# Mutations in a minibinder against a bacterial flavodoxin-like protein

The target was a bacterial flavodoxin-like domain-containing protein.

Target sequence: MDKKILVVYGSKKGSTAEIAEKIGDTLRRKGSSVDVMDAGTVHDLTPYEKIIIGSSVYMGLWHKNVTRFMKKNIESLEKLPVWLFISGPTGPGNPIEQLDGRLYLDSLRPVIEKIHARNITCFGGKMDPKMLSPFEKWVMKRVDAPEGDFRNWKDIKIWAESICGES

Starting binder sequence: SVEAMAERMADHVLRRARENAARITDPEQRREAEQIVADVAEAFADLPEPTDEERKVLLGKAPLFEDFIEHLRRVAEASDRN

Co-folded model of the target and the binder:
């Protein structure tokens, strides 16, 4: 029977977890068997033939559970097809352009290069004032930042579908 | 060291913010300011084992933290006039 796809994520406020679930749902509708799991709970990669790794970006930083997962499992990940996504930007325009194309810190470059990720992309994040800490509320008010859901679910679905066509 | 610089920034930010928040005379504004300062303190404490590059990202946020300190100073001065 078919090996599975793993979608593993690290999420600070739940928004990235929802993207990971949408990716999982899309892959399942295309006929794949998929586990969607928090990075801190994954201990064994042997069941999986494809790995999708997603991280929130908070204050410019990837979620530590994701970076720890990648480093701990680097030898297994090197041998598997891997796709990476981040989410976070809540400003106008394309999420990758909002980051000036900088999807990860230089300290992660050796890990990402060794994994030889098939693709790395960025989706918009969600800015819900009810989920913000007191300091985050002050920052958003200070810069008059837009609120709302900046996740493009069509783009997320298209990206997930592209993974089905690759080996 | 980048570690030493980041620690000095965190200590500076928290000390100055606490000082300015304590000067706010309006009770509602003071409670709000104290909540924000506590959140900043928690955020600094909750960054487990940062790399030097991650510390540099936080050091790059220094202007935001200075704006926050200045904001609290202005609130305290305005409350003294009422």
């Amino acid at each position: 029977m078919d090996k599975k796809i793993l979608v593993v994520y690290g999420s600070k406020k739940g928004s990235t977890a929802e993207i990971a679930e949408k990716i999982g749902d899309t892959l399942r509708r295309k006929g794949s068997s998929v586990d969607v799991m928090d990075a801190g709970t994954v201990h064994d990669l042997t069941p999986y033939e494809k790995i999708i790794i997603g991280s929130s970006v908070y204050m410019g930083l990837w979620h530590k559970n994701v970076t720890r997962f990648m480093k701990k499992n680097i030898e297994s990940l090197e041998k598997l097809p891997v796709w990476l996504f981040i989410s976070g930007p809540t400003g106008p325009g394309n999420p990758i352009e909002q980051l000036d194309g900088r999807l990860y810190l230089d300290s992660l470059r050796p890990v990402i290069e060794k994994i030889h990720a098939r693709n790395i992309t960025c989706f918009g994040g969600k800015m819900d004032p009810k989920m913000l800490s007191p300091f985050e509320k002050w920052v958003m008010k200070r810069v008059d930042a837009p609120e709302g859901d900046f996740r493009n679910w069509k783009d997320i679905k298209i990206w997930a579908e592209s993974i089905c066509g690759e080996s | 060291s980048v570690e030493a610089m980041a620690e000095r920034m965190a200590d500076h930010v928290l000390r100055r913010a606490r000082e300015n928040a304590a000067r706010i005379t309006d009770p509602e504004q003071r409670r709000e300011a104290e909540q924000i300062v506590a959140d900043v303190a928690e955020a600094f404490a909750d960054l487990p084992e940062p790399t030097d590059e991650e510390r540099k990202v936080l050091l790059g946020k220094a202007p935001l933290f200075e704006d926050f300190i200045e904001h609290l100073r202005r609130v305290a001065e305005a409350s003294d006039r009422n």

All structures and effects described here came from computing and comparing predicted complexes, and none was measured.

## V40F

The V40F variant of the binder lost predicted affinity. In the starting design, V40 on the binder's second helix rested against F135 of the target. With phenylalanine there, the binder could not be placed reliably, so there were no new contacts to inspect. Both side chains are hydrophobic, which suggests that the trouble was size: a ring probably did not fit where valine had. The starting design remained the parent sequence, the best design so far and the basis for the next variant.

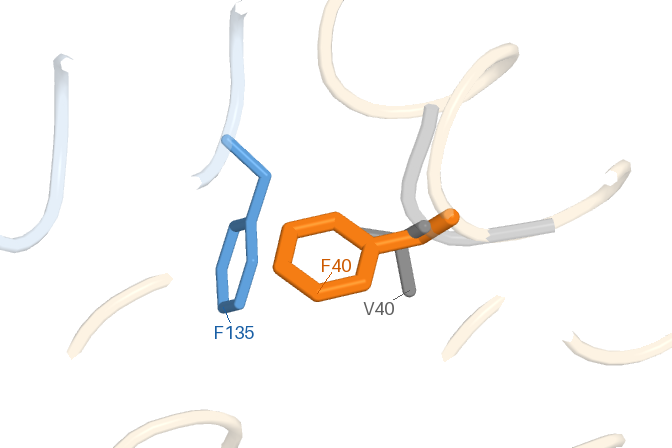
V40F laid onto the earlier design's pose beside target F135, with the old side chain in gray, the new one in orange and the target residue in blue. These views use one predicted model apiece and draw its polar contacts as dashes; the discussion ignores those that don't recur across predictions.

## Q35I

As a result of Q35I, predicted affinity increased. Q35, also on the second helix, had only grazed target P134, whereas isoleucine settled against it. A proline ring offers a small nonpolar surface, which a branched hydrocarbon may have covered better than glutamine did in this version of the binder. Q35I entered the parent sequence.

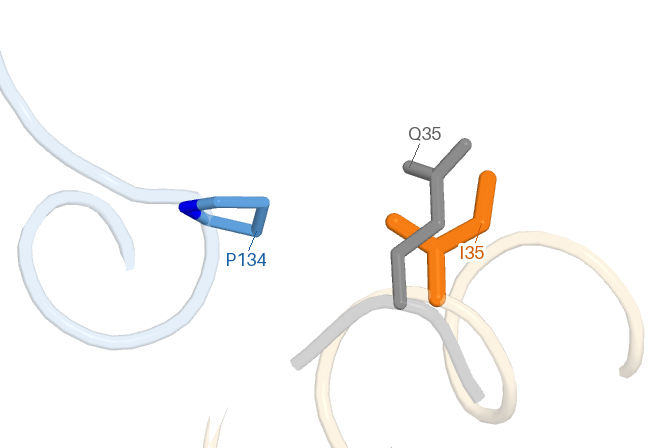
Q35I on the binder, shown with target P134.

## L64F

In silico, L64F lowered affinity for the target. L64 on the binder's third helix had lain against target F135 and V139, and the variant gave no dependable binding geometry. Phenylalanine is larger and flatter than leucine, so it may have matched the chemistry of this patch without matching its shape. The parent sequence kept leucine.

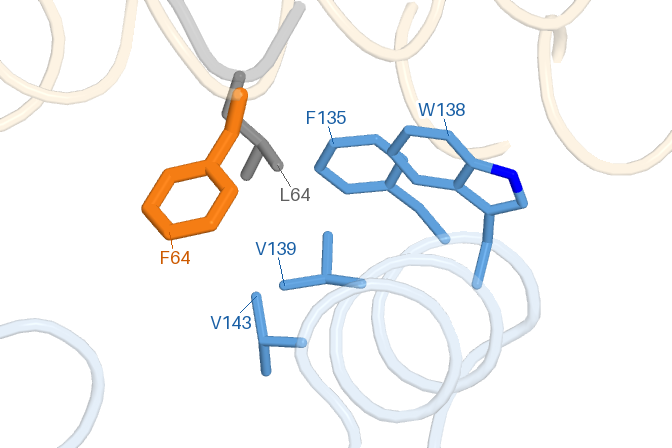
L64F with target F135, W138, V139 and V143.

## D39M

The D39M variant suffered a large loss of predicted affinity. On the second helix, D39 had hydrogen-bonded to target S133 and the backbone of F135, while also contacting P134 and F135. These residues lie where a target helix begins, a place where exposed backbone amides often welcome a carboxylate. Methionine cannot reproduce that bonding, a likely reason that no trustworthy pose emerged. The mutation was dropped.

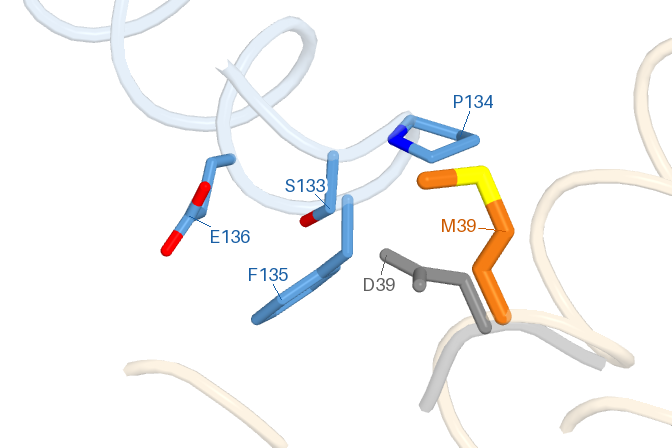
D39M laid onto the earlier design's pose, with target S133, P134, F135 and E136.

## E53F

As a result of E53F, computed affinity decreased sharply. E53, early in the binder's third helix, had leaned on target L105 and S107 and formed hydrogen bonds to the S107 side chain and the backbone of D106 and S107. The variant's placement was uncertain. Phenylalanine presumably left those polar groups without a partner while crowding them with a ring, and the parent sequence stayed as it was.

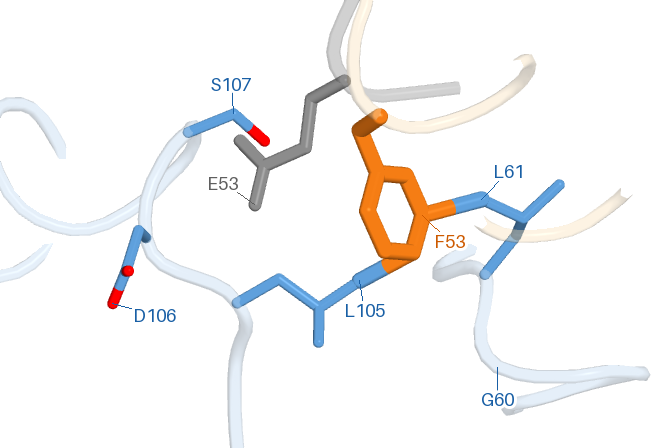
E53F with target G60, L61, L105, D106 and S107.

## E53H

E53H was predicted to lower affinity for the target, though less severely than E53F. Again the binder had no well-defined pose. Histidine can form hydrogen bonds, which may explain the milder loss, but its mostly neutral ring was probably a poor substitute for a carboxylate facing target D106 and S107. It was not carried forward.

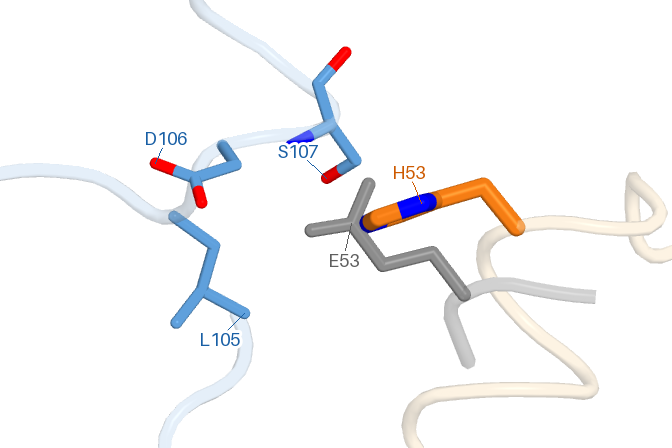
E53H with target L105, D106 and S107.

## A43I/E53D

The A43I/E53D variant gained predicted affinity. A43 on the second helix had made no lasting contact, whereas isoleucine reached target M59 and F135. D53 preserved glutamate's packing and its hydrogen bonds to target D106 and S107 with a shorter side chain. Elsewhere, binder D46 formed a salt bridge with target K12, binder L47 met target L61, and binder T51 hydrogen-bonded to target S107, while binder E54 lost its salt bridge with target K64.

Added hydrophobic contact alongside a preserved carboxylate is a plausible explanation, but neither mutation was tested alone, so the credit cannot be divided. Both joined the parent sequence.

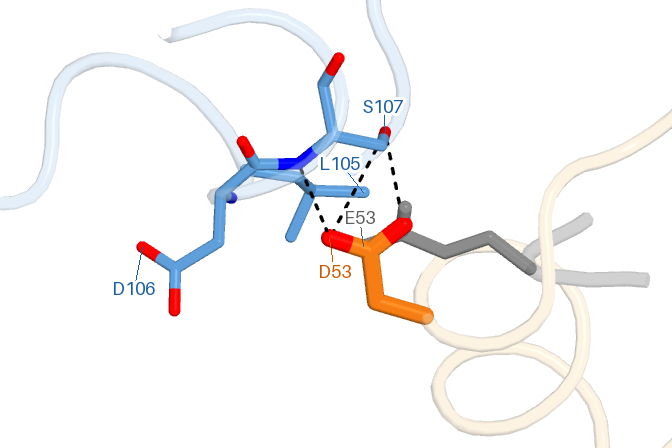
The E53D mutation of A43I/E53D, with target L105, D106 and S107.

## I36M

With I36M, modelled affinity increased. Isoleucine at this second-helix position had touched target P134 and F135, and methionine kept both while extending to W138. Its longer, unbranched chain probably supplied the extra reach. The surroundings also adjusted: binder V57 gained contact with target G60, binder L64 exchanged target F135 for W138, and binder D39 stopped resting on target P134. M36 was carried forward.

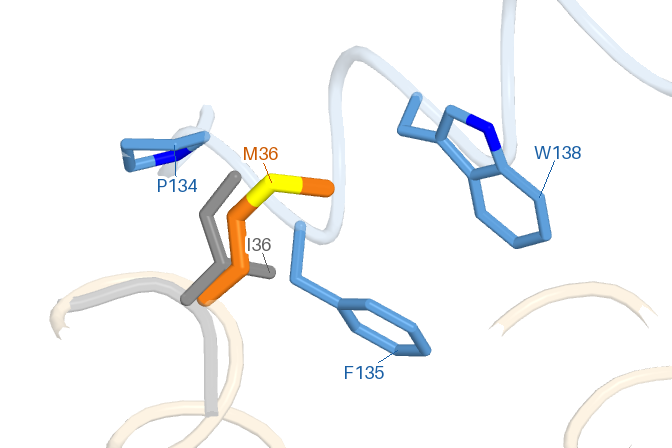
I36M with target P134, F135 and W138.

## D80Q

In silico, D80Q did not appreciably alter affinity for the target. Position 80 lies near the end of the binder's third helix, where neither aspartate nor glutamine made a persistent contact. Removing a charge away from the interface apparently mattered little, and the parent sequence kept D80.

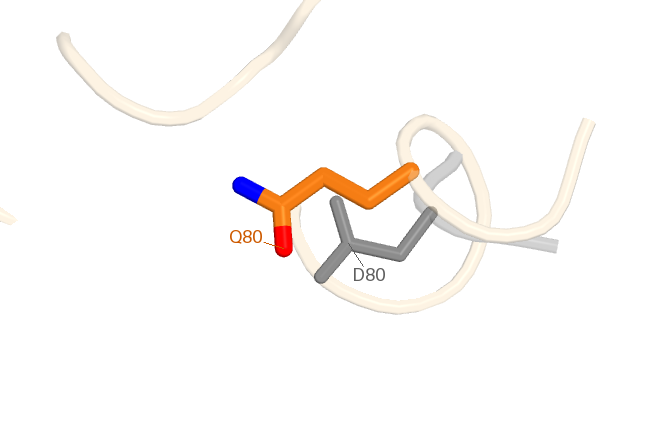
D80Q, with no target residue close enough to be drawn.

## F68A

The F68A variant lost a great deal of predicted affinity. From the third helix, F68 had spanned target F135 and W138. Alanine retained only the W138 contact, and binder M36 also lost touch with target P134. Cutting a ring back to a methyl group probably left a hollow in the aromatic cluster and loosened the packing around it. F68 stayed in the parent sequence.

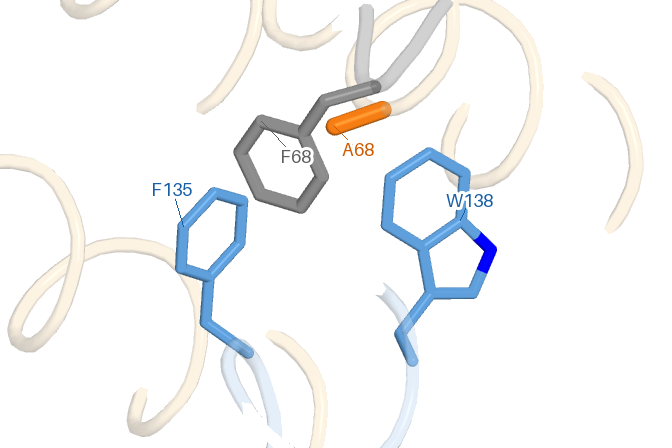
F68A with target F135 and W138.

## P48I

After P48I, predicted affinity held. P48, near the end of the second helix, had sat against target K64, while isoleucine only brushed target K64 and R68. These flexible, charged side chains probably offered little surface on which to bury a hydrophobic group. The mutation was not retained.

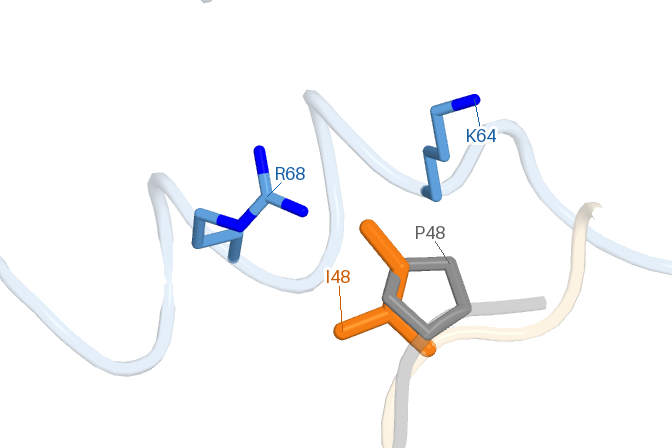
P48I with target K64 and R68.

## P50M

P50M was predicted to raise affinity for the target. P50, in the loop between the second and third helices, had no consistent contact, and methionine only skimmed target L61. More changed nearby: binder E49 formed a salt bridge with target R68, and binder L64 and F65 both met target M59. Meanwhile, binder L47, P48 and T51 lost their respective contacts with target L61, K64 and S107.

Methionine's own contact hardly explains the gain. Proline restricts the backbone, so replacing it may have let the helices settle differently. P50M became part of the parent sequence.

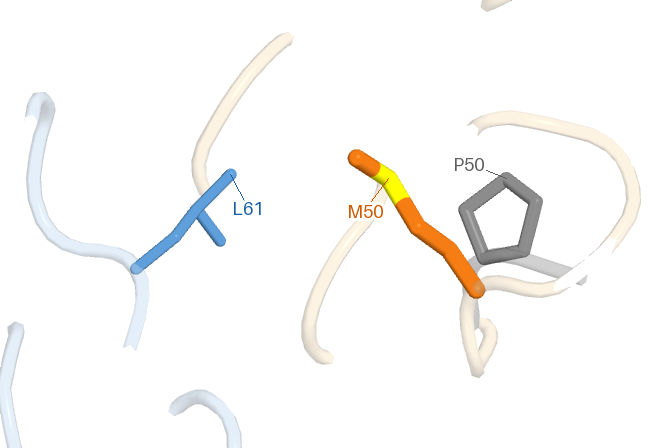
P50M with target L61.

## I35Q

The I35Q variant, which restored the starting residue, kept its predicted affinity. Glutamine now lay against target P134 as isoleucine did, although it had scarcely reached that residue in the starting design. The intervening mutations may have positioned the second helix so that either side chain sufficed, a reminder that a mutation's value can depend on its background. The parent sequence retained I35.

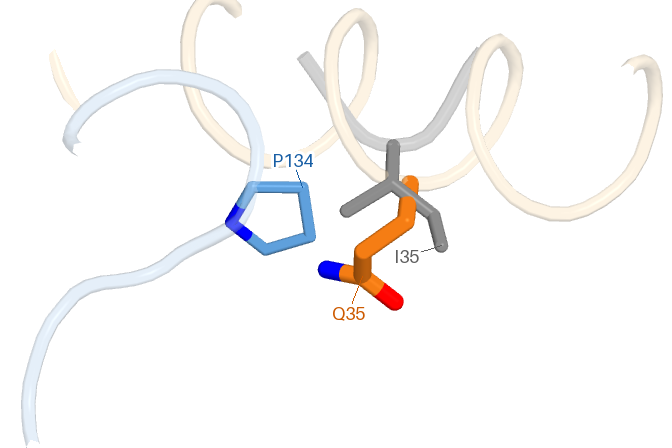
I35Q with target P134.

## E32I

With E32I, computed affinity held steady. Isoleucine turned a marginal contact between this second-helix position and target P134 into a fuller one, but binder I43 lost its contact with target F135. The two changes may have offset each other, and E32 stayed.

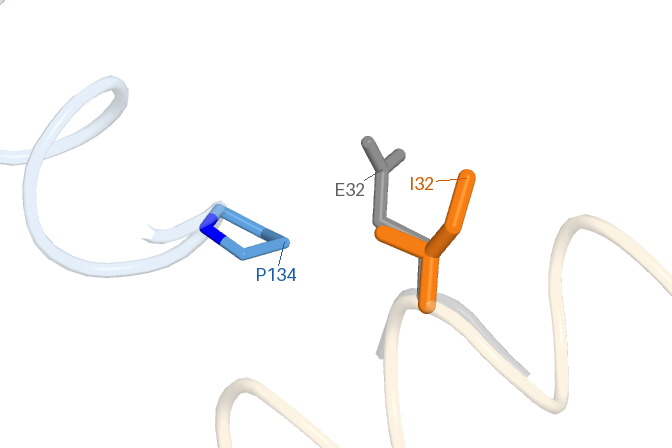
E32I with target P134.

## H71F

In silico, H71F left affinity for the target about the same. Histidine and phenylalanine at this third-helix position both rested on target W138. Either flat ring seemed adequate, and the more hydrophobic one found no additional partner. The parent sequence kept H71.

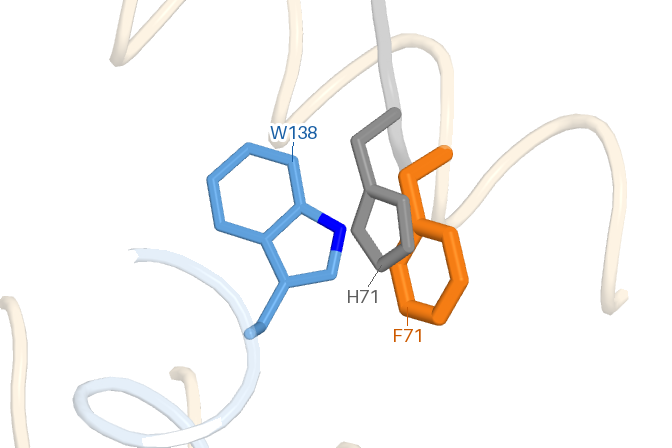
H71F with target W138.

## V57N/H71M

The V57N/H71M variant lost predicted affinity. On the third helix, V57 had fitted against target G60, L61 and S107. Asparagine instead contacted target L61 and L105 and hydrogen-bonded to the backbone of M59, while binder M71 kept the contact with target W138.

A new hydrogen bond does not always repay the cost of taking a polar group out of water, particularly among leucines. That makes V57N a reasonable suspect, but the loss of the ring at position 71 could also have contributed. Neither mutation was kept.

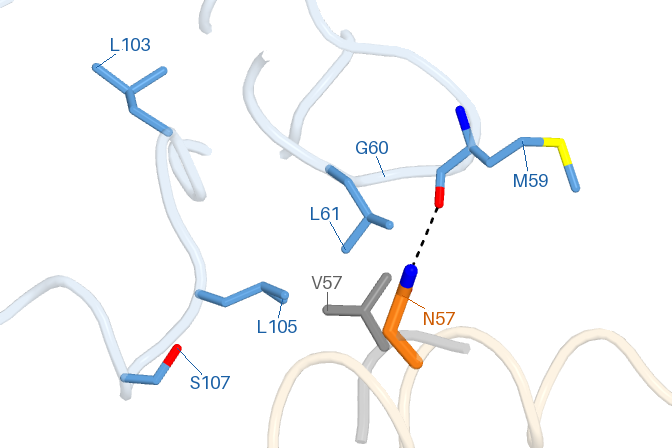
The V57N mutation of V57N/H71M, with target M59, G60, L61, L103, L105 and S107.

## K61F

Following K61F, modelled affinity was essentially unchanged. K61 on the binder's third helix had lain against target M59, and phenylalanine did the same. Lysine has a long hydrocarbon stem beneath its charge, which may already have provided the useful nonpolar contact. The parent sequence kept lysine.

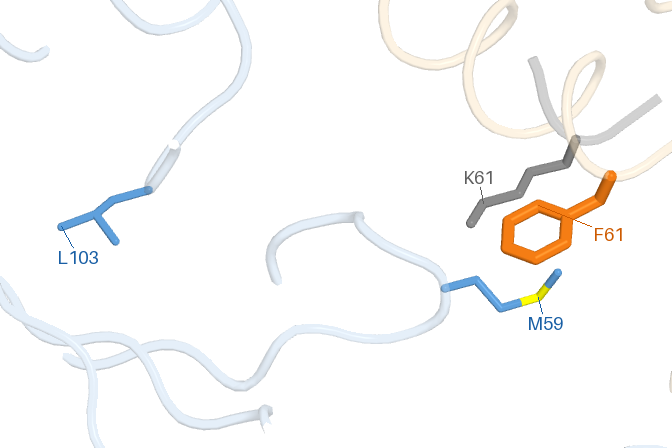
K61F with target M59 and L103.

## D53K/E54W

D53K/E54W was predicted to lower affinity for the target greatly. Early in the third helix, D53 had contacted target S107, while E54 had touched target L61 and S107 and formed a salt bridge with target K71. K53 only just reached target R102, and W54 lay against target M59, G60 and L105. Binder T51 gained contact with target D106, but binder E49 lost its salt bridge with target R68, and binder V57 left target G60 and L61.

Trading two acids for a base and a bulky ring probably disturbed both charge pairing and fit, although the separate effects are unknown. The pair was discarded.

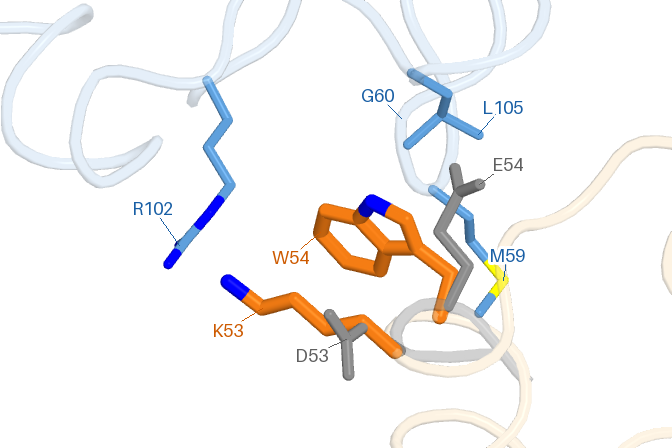
D53K/E54W with the old binder laid onto the new pose, showing target M59, G60, R102 and L105.

## Q35I/I36M/A43I/P50M/E53D

The best design overall was the parent sequence established by P50M, which carried these five mutations. It ranked far above the starting design in predicted binding, and its interface was modelled with confidence.

Final binder sequence: SVEAMAERMADHVLRRARENAARITDPEQRREAEIMVADVAEIFADLPEMTDDERKVLLGKAPLFEDFIEHLRRVAEASDRN

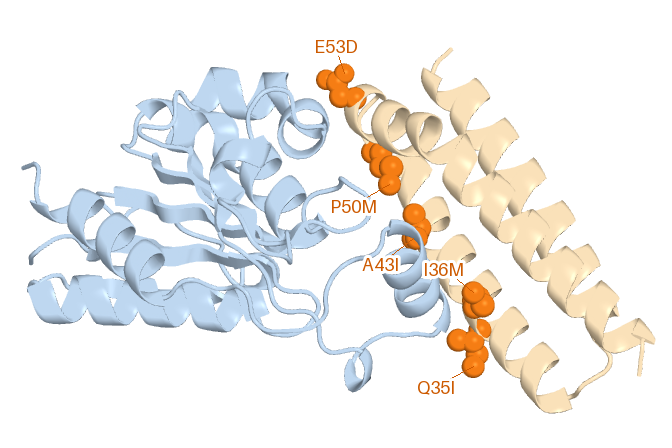
The whole final complex, with the target in pale blue, the binder in pale orange and the side chains that differ from the start as orange spheres.

## What the predictions favored against this target

The predictions favored closely fitted hydrophobic side chains around target P134, F135 and W138. On the binder, that meant a large aromatic at 68, a flexible methionine at 36, and aliphatic residues at 40 and 64. Isoleucine at 43, introduced together with D53, extended this surface and reached target Y58 and F135 in the final complex. A second patch, the target loop from M59 to L61, was covered by binder V57, L58, K61, L64 and F65.

Around these patches, the favored designs carried acids. Binder D39 hydrogen-bonded to target S133, and an aspartate or glutamate at 53 faced target S107, although the hydrogen bonds seen there earlier were absent from the final model. Binder D46, E49, E54 and D67 paired with target K64, R68, K71 and R142, respectively, but none of those salt bridges was tested alone. In the binder's loop, methionine was preferred to proline at 50, possibly for its effect on the backbone.

The predictions argued against phenylalanine at binder positions 40 and 64, trimming F68 to alanine, and giving up the carboxylate at 39 or 53. They also disfavored the pairs V57N/H71M and D53K/E54W. More hydrophobic residues at 32, 48, 61 and 71 brought no clear predicted benefit, so added nonpolar surface appeared useful only where its size and reach suited the target.